Interviewer: The target is a chemotaxis phosphatase CheX-like domain-containing protein from Nautiliaceae.

Target sequence: MFNIIKEAVKNFMDSIEAKADECNEELGNGFVSKIAITGDENYDIYIIVPHEKLSYIANYYFGDDDYDTEDLTKEIANQIIGNAKIIAAEKNINFDISVPEFLGEFDKNIEYDDMLSFKFNGDKCFYILFKGK

Starting nanobody, numbered sequentially along the chain: EVQLVESGGGLVQPGGSLRLSCTTSTSDFLIYMLGWYRQAPGKQRELVASITDLDLTKYADSMKGRFTISRDNARNTVFLEMNNLTTEDTAVYYCNAKAFGASSGPEDYWGQGTQVTVSS

A model of the two together, with the target as the first chain:
Amino acid sequence: MFNIIKEAVKNFMDSIEAKADECNEELGNGFVSKIAITGDENYDIYIIVPHEKLSYIANYYFGDDDYDTEDLTKEIANQIIGNAKIIAAEKNINFDISVPEFLGEFDKNIEYDDMLSFKFNGDKCFYILFKGK
Amino acid sequence: EVQLVESGGGLVQPGGSLRLSCTTSTSDFLIYMLGWYRQAPGKQRELVASITDLDLTKYADSMKGRFTISRDNARNTVFLEMNNLTTEDTAVYYCNAKAFGASSGPEDYWGQGTQVTVSS
């Protein structure tokens, strides 16, 4: 599952003409969306988008920075995990994904088993937290 | 591959309305954005409207209030409703999909286009 999400992250970054680098920074602040996956893999997945990167993504997708924070944060999460579903299916790993739930600001009390982090164009990392079910 | 087939173009009088349709076909791709673009003779292709997988819509400023993008997921179809048309809306209209595959990064896919002519 971990490598499948890494590949989906690369595809997402390519869609905004950015190169994803792994980030070794400690878990930081951002807007959080939750997606549940169920089937051959069973996780709650939390996608944390750094506040400072939303405008760049909005400008790339829409040509302006007029966006709703909740909607755009959920779109980013949906695109990453939706692509992960397609990648996984080619490897005979099948699961359903939920509609993203926007949780607002990152809460340090979110429980997780594993973490993936990445960044582009400087500092501020995205985080993907996995909680086994 | 993603395949796109447009329909609904034609000749209409100024002030008239048209509805364009684009049927998408894919089984191995995530389409994360669908859109309508147009190109008048001698001009560059320009965005008209786009819609994301979660129904977030955007319109070019000149189309706001006159054009509506929508979709029917059950039929894999995206629509462009065009109202109060003027001669300046005369163009070939193209459906666009932005999509990922399992082994390919993001790519743009285009239909063949449908002609819209607004003439008195």
């Amino acid at each position: 599952m971990f490598n499948i999400i890494k590949e989906a992250v690369k595809n997402f970054m390519d869609s905004i003409e950015a190169k994803a680098d792994e980030c070794n920074e400690e878990l930081g602040n951002g807007f959080v969306s939750k997606i549940a996956i169920t089937g051959d893999e069973n996780y709650d997945i939390y996608i944390i988008v750094p506040h400072e990167k939303l405008s760049y993504i909005a400008n790339y997708y829409f040509g302006d920075d007029d966006y709703d924070t909740e909607d755009l944060t959920k779109e980013i999460a949906n695109q990453i995990i939706g692509n992960a579903k397609i990648i996984a299916a080619e490897k005979n790993i099948n699961f359903d994904i939920s509609v993203p739930e926007f949780l607002g600001e990152f809460d340090k009390n979110i429980e997780y088993d594993d973490m993936l982090s990445f960044k582009f164009n400087g500092d501020k990392c995205f985080y993907i937290l996995f909680k086994g079910k | 591959e993603v395949q796109l087939v447009e329909s609904g173009g034609g000749l209409v009088q100024p002030g008239g309305s048209l509805r364009l349709s684009c049927t998408t076909s894919t089984s191995d791709f995530l389409i994360y954005m669908l859109g309508w673009y147009r190109q008048a003779p001698g001009k560059q292709r320009e965005l008209v409207a786009s819609i994301t997988d979660l129904d977030l819509t955007k319109y070019a400023d000149s189309m706001k209030g006159r054009f509506t993008i929508s979709r029917d997921n059950a039929r894999n179809t995206v629509f462009l409703e065009m109202n109060n048309l003027t001669t300046e809306d005369t163009a070939v209209y193209y459906c666009n999909a932005k999509a990922f595959g399992a082994s390919s990064g993001p790519e743009d896919y285009w239909g063949q286009g449908t002609q819209v002519t607004v003439s008195s």

Designer: All structures and effects here come from comparing computed predictions, and none is measured.

Interviewer: What does L56S, in the binder's CDR2, do?

Designer: The calculation disfavors it. Leucine lies against the target's F62, D71 and E75, whereas serine reaches only D71. It makes a hydrogen bond there, but that apparently cannot repay the lost nonpolar contact.

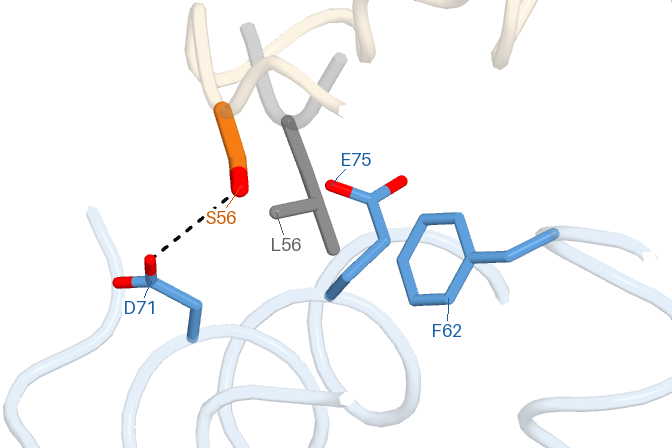
Binder mutation L56S, with the old side chain gray, the new one orange, and target residues F62, D71 and E75 blue. Throughout, dashed lines are the polar contacts of just the one model drawn; the text follows the consensus of the predictions, so the two can differ.

Interviewer: And T52A, in the same loop?

Designer: It is favored, and this candidate becomes the parent sequence. Alanine still touches the target's E75 but gives up threonine's hydrogen bond to it and the contact with F62. The backbone at binder D53 and D55 now bonds to E75, so the smaller side chain may let the loop settle around that carboxylate.

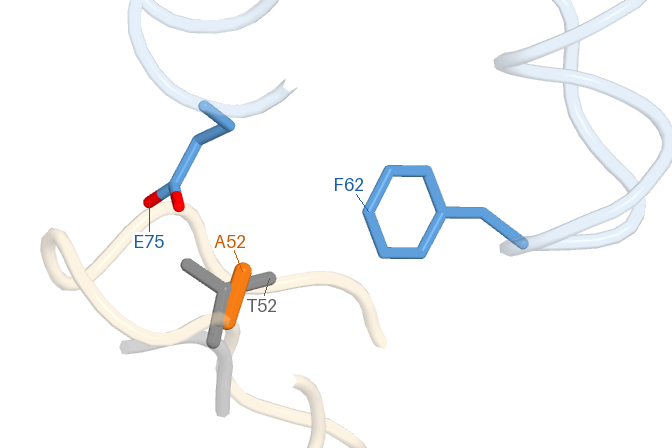
T52A beside the target's F62 and E75.

Interviewer: What about D28V in CDR1, with F100L, G105Y and P106Y in CDR3?

Designer: That combination is strongly disfavored. In the parent sequence, F100 meets the target's N11, S15, Q79 and N83, and P106 meets D14 and S15, while binder D28 and G105 only graze the surface. The candidate cannot be placed reliably, so its contacts offer no explanation.

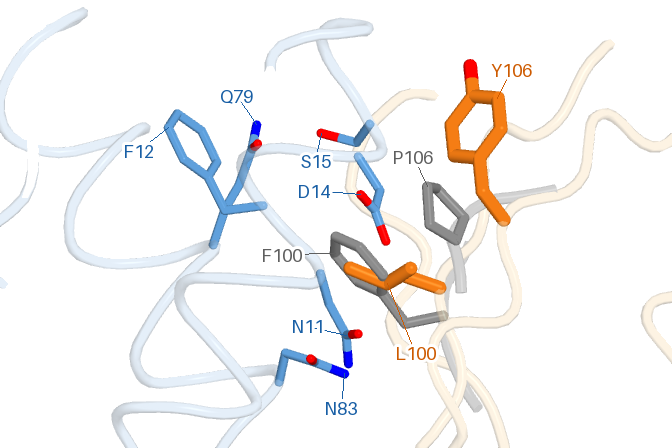
F100L and P106Y with target residues including N11, D14, S15 and N83.

Interviewer: How do L30Q, S50M, K58M and P106L fare, across all three loops?

Designer: They are disfavored. Binder M50 gains contact with the target's F62, and L106 with Y61. But M58 cannot keep lysine's salt bridge to target D64 or its hydrogen bond to the D66 backbone, and binder Q30 leaves target Q79, G82 and N83 for I86. Those losses plausibly outweigh the gains.

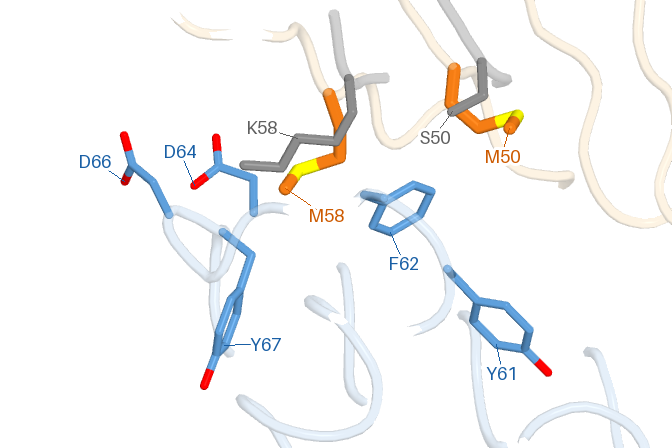
K58M and S50M near the target's Y61, F62, D64 and D66.

Interviewer: What happens with Y32V in CDR1?

Designer: The calculation disfavors it by a wide margin. Tyrosine spans the target's S15, Y61 and Q79, and valine retains only Q79. A short, branched side chain seems unable to cover the same distance.

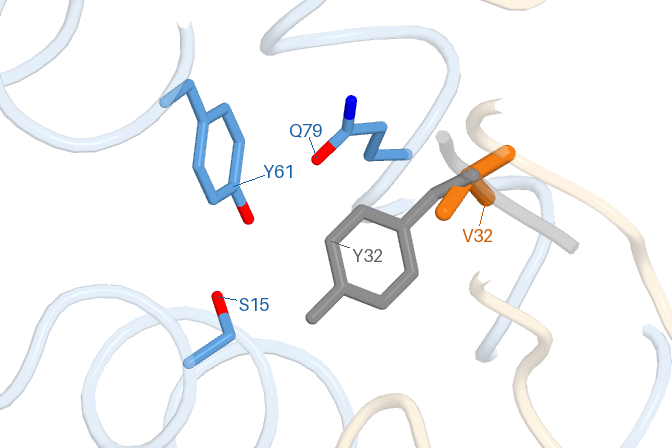
Y32V among target residues S15, Y61 and Q79.

Interviewer: And D53S in CDR2?

Designer: It is heavily disfavored. Aspartate hydrogen-bonds to the target's N78, and its backbone to E75. With serine, the prediction settles on no dependable arrangement. The carboxylate may help anchor the loop by accepting a bond from the N78 amide.

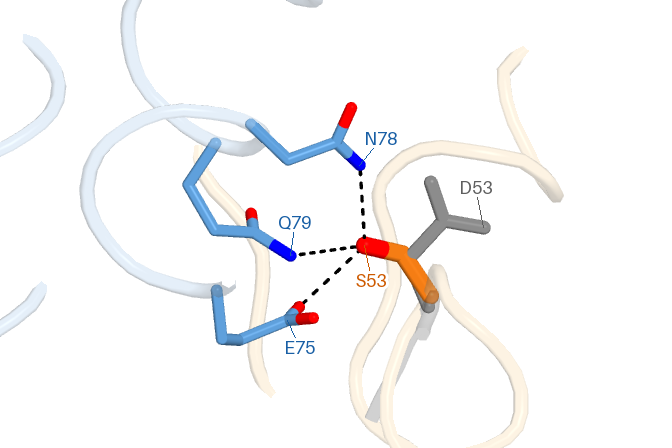
D53S with the target's E75, N78 and Q79.

Interviewer: Suppose Y32I, D53L, F100Y and S104L come together.

Designer: The set is strongly disfavored. Binder L53 touches target N78 without a hydrogen bond, I32 loses target S15, and Y100 loses target N11 and Q79. Binder L104 finds no lasting partner. The changes at 32 and 53 echo the earlier single mutations, though none is isolated here.

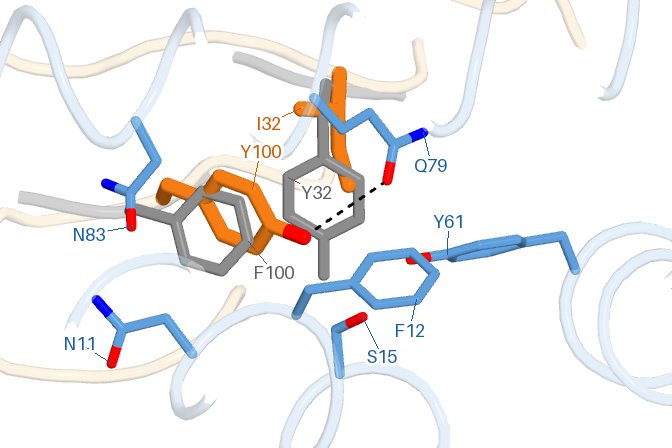
F100Y and Y32I near target N11, S15, Y61, Q79 and N83.

Interviewer: What does L56H do in CDR2?

Designer: It is sharply disfavored. Leucine now contacts the target's F62, D71, L72 and E75, with a backbone hydrogen bond to E75. Histidine keeps only F62, and neighboring binder D55 also loses its bond to E75. A flat, polar ring probably fits this spot poorly.

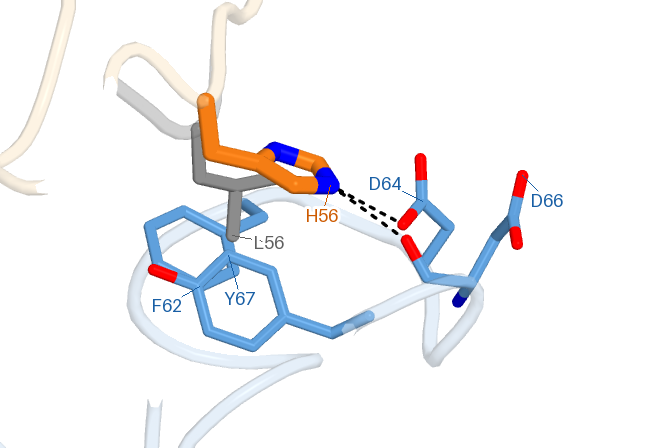
L56H with target F62, D64, D66 and Y67, the old binder overlaid on the new pose.

Interviewer: How about F100L alone, in CDR3?

Designer: The calculation favors it, so it joins T52A in the parent sequence. Leucine lets go of target S15 but holds N11, Q79 and N83, and the backbone of binder G101 gains a hydrogen bond to N83. Removing the ring may let the loop approach more closely. The earlier set containing F100L therefore probably suffered from its other mutations, or from the combination.

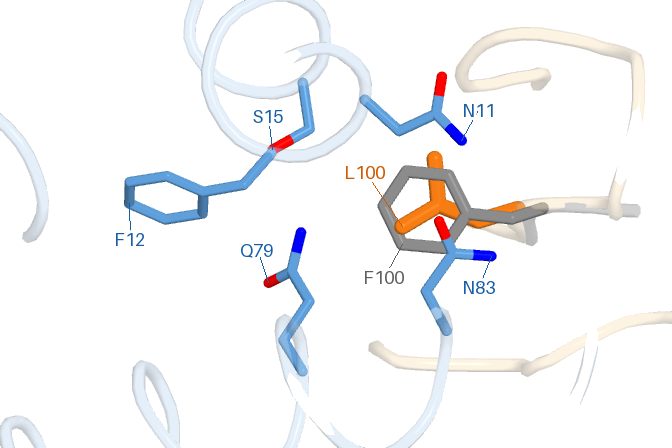
F100L beside the target's N11, F12, S15, Q79 and N83.

Interviewer: And L56I, back in CDR2?

Designer: That is strongly disfavored. Isoleucine still meets target F62, D71 and E75, but loses L72 and the backbone bond to E75. Since both side chains are hydrophobic and equal in size, branching next to the backbone is a likely cause.

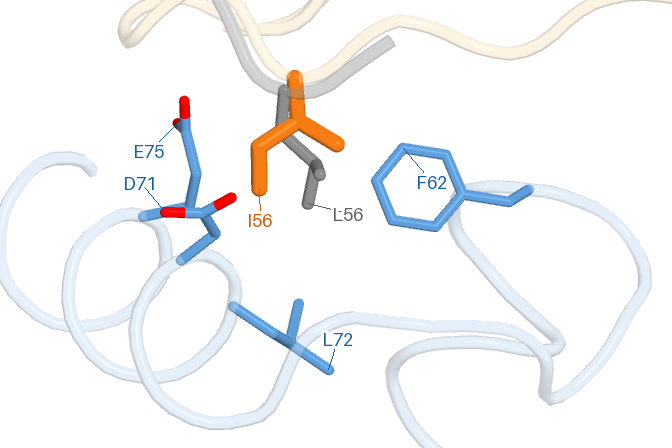
L56I against target F62, D71, L72 and E75.

Interviewer: What comes of M33L in CDR1?

Designer: It is neither favored nor disfavored, and the parent sequence keeps methionine. Both residues rest against the target's Y61 and F62, whose aromatic rings appear to accept either nonpolar partner.

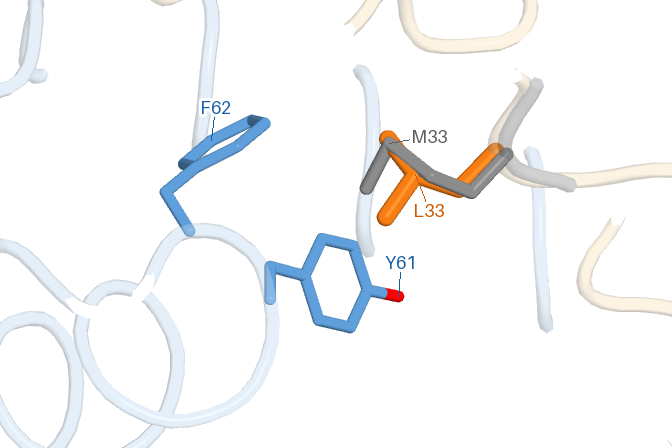
M33L next to the target's Y61 and F62.

Interviewer: What about L30F and M33L in CDR1, A52T in CDR2 and P106A in CDR3?

Designer: Together they are favored, and all four enter the parent sequence. Binder F30 keeps target Q79 and G82 and trades N83 for N78. The restored T52 regains its hydrogen bond to target E75, while the binder backbone at 53 to 55 loses its bonds there. Binder L33 retains target Y61, A106 retains S15, and G101 adds a backbone bond to N11. The phenylalanine ring may lie well over the target's glycine, which leaves the helix surface open, but no single mutation can take the credit.

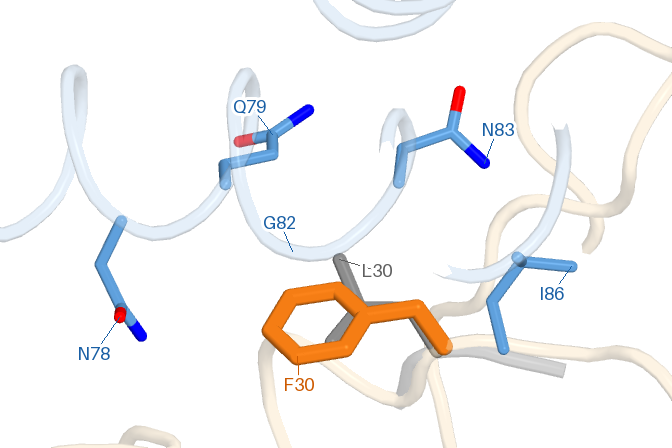
L30F with target residues N78, Q79, G82, N83 and I86.

Interviewer: How does a candidate with D28T, L56M, G101R and G105P compare?

Designer: The calculation disfavors it. Binder M56 adds target L72 and E75 to leucine's F62 and D71, and R101 preserves the backbone bonds to target N11 and N83. Binder T28 stays peripheral, and P105 loses only glancing contacts. These changes do not explain the result.

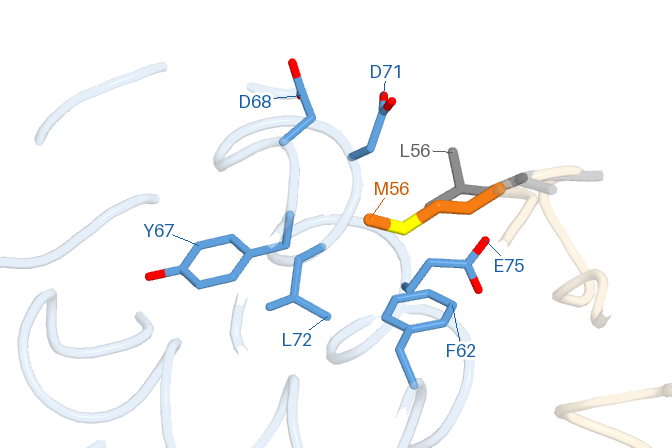
L56M near target residues including F62, D71, L72 and E75.

Interviewer: And A102L in CDR3?

Designer: It is disfavored by a large margin. Alanine sits against the target's I87 and E90, and with leucine no trustworthy complex emerges. There may be little room for extra bulk without shifting the loop.

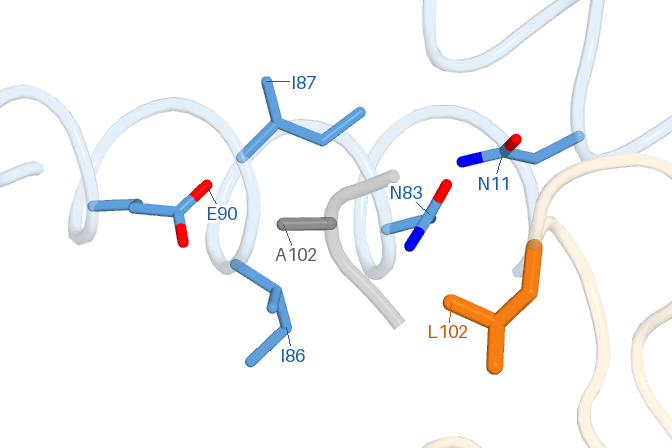
A102L overlaid on the earlier design's pose, with target N83, I86, I87 and E90.

Interviewer: What does L54D do in CDR2?

Designer: The calculation strongly disfavors it. Leucine nestles among the target's K74, E75, N78 and P100, whereas the candidate's placement is uncertain. Aspartate would remove nonpolar surface and bring a negative charge near E75, and either could be costly.

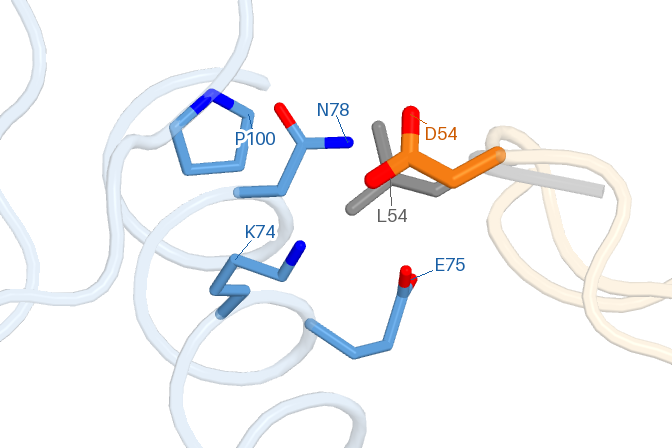
L54D among target K74, E75, N78 and P100.

Interviewer: Take F30H in CDR1 with A102L, S103Y and S104T in CDR3.

Designer: That candidate is heavily disfavored. Binder H30 loses target N78 and Q79, touching G82 and N83. Binder L102 adds target I86 to I87 and E90, while Y103 and T104 have little or no contact. A102L is a suspect given its effect alone, although the change at 30 may contribute.

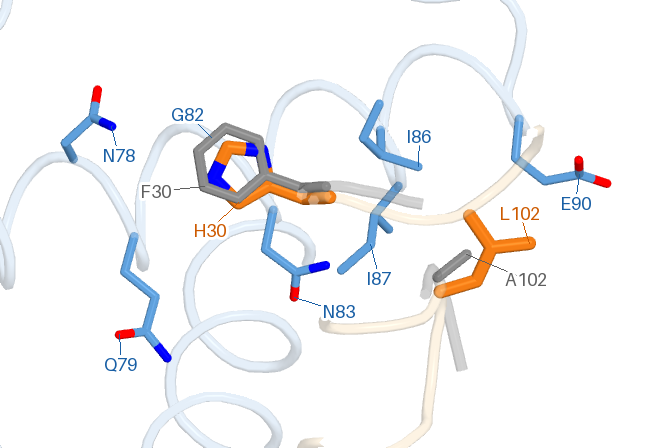
F30H and A102L along the target's N78, Q79, G82, I86, I87 and E90.

Interviewer: And F30P and Y32L in CDR1, L54S in CDR2 and A102R in CDR3?

Designer: They are strongly disfavored. The set removes the binder's aromatic rings around target Q79, shortens the side chain beside K74 and P100, and puts a long, charged residue by I87 and E90. The predicted complex is too uncertain to show what matters most.

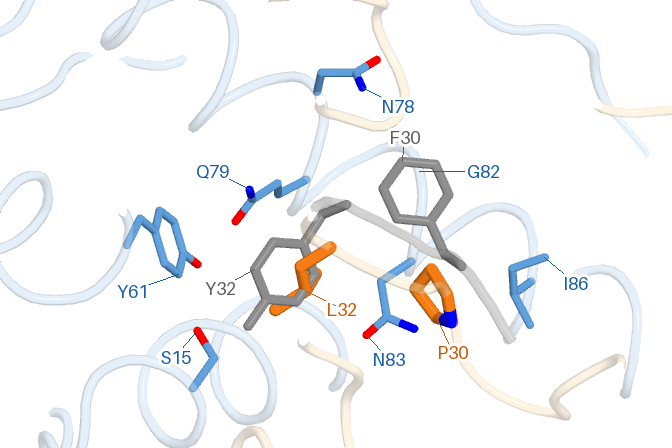
F30P and Y32L with target S15, Y61, N78, Q79 and G82.

Interviewer: Which design comes out best overall?

Designer: The one carrying L30F, M33L, F100L and P106A, with position 52 back at its original threonine. The calculation greatly favors it over the start, and its interface is predicted with confidence.

Its sequence: EVQLVESGGGLVQPGGSLRLSCTTSTSDFFIYLLGWYRQAPGKQRELVASITDLDLTKYADSMKGRFTISRDNARNTVFLEMNNLTTEDTAVYYCNAKALGASSGAEDYWGQGTQVTVSS

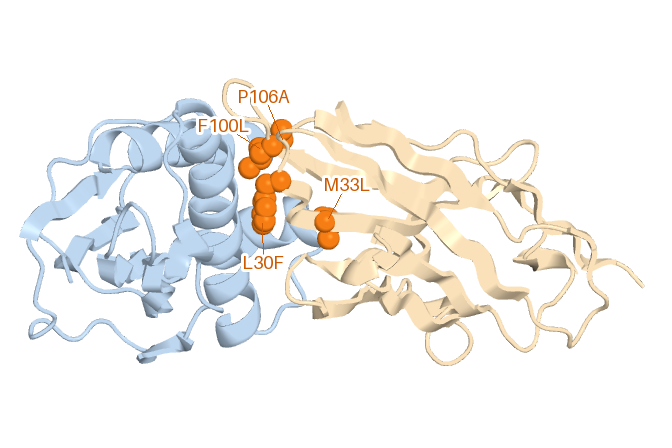
The whole final complex, with the target pale blue, the binder pale orange, and side chains that differ from the start as orange spheres.

Interviewer: So what does this target want from a binder?

Designer: In CDR2, the predictions favor closely fitted leucines alongside polar anchors. Binder L54 sits among target K74, E75, N78 and P100, and L56 lies against F62 and D71. Binder D53 hydrogen-bonds to target N78, and K58 pairs with D64, though that lysine is never changed alone. Position 52, by target E75, suits a small residue, alanine or threonine depending on its company.

In CDR1, they favor tyrosine at 32, reaching target S15 and Q79, and methionine or leucine at 33, against Y61. A hydrophobic residue at 30, over target G82, also appears preferred, on evidence from combined mutations only. In CDR3, they favor leucine over phenylalanine at 100 and a small alanine at 102, with the backbone between them bonding to target N11 and N83.

The predictions argue against serine, histidine or isoleucine at binder position 56, aspartate at 54, giving up the carboxylate at 53, shrinking 32 and enlarging 102. On this surface, shape seems to matter as much as hydrophobicity, and added contacts alone do not ensure better predicted binding.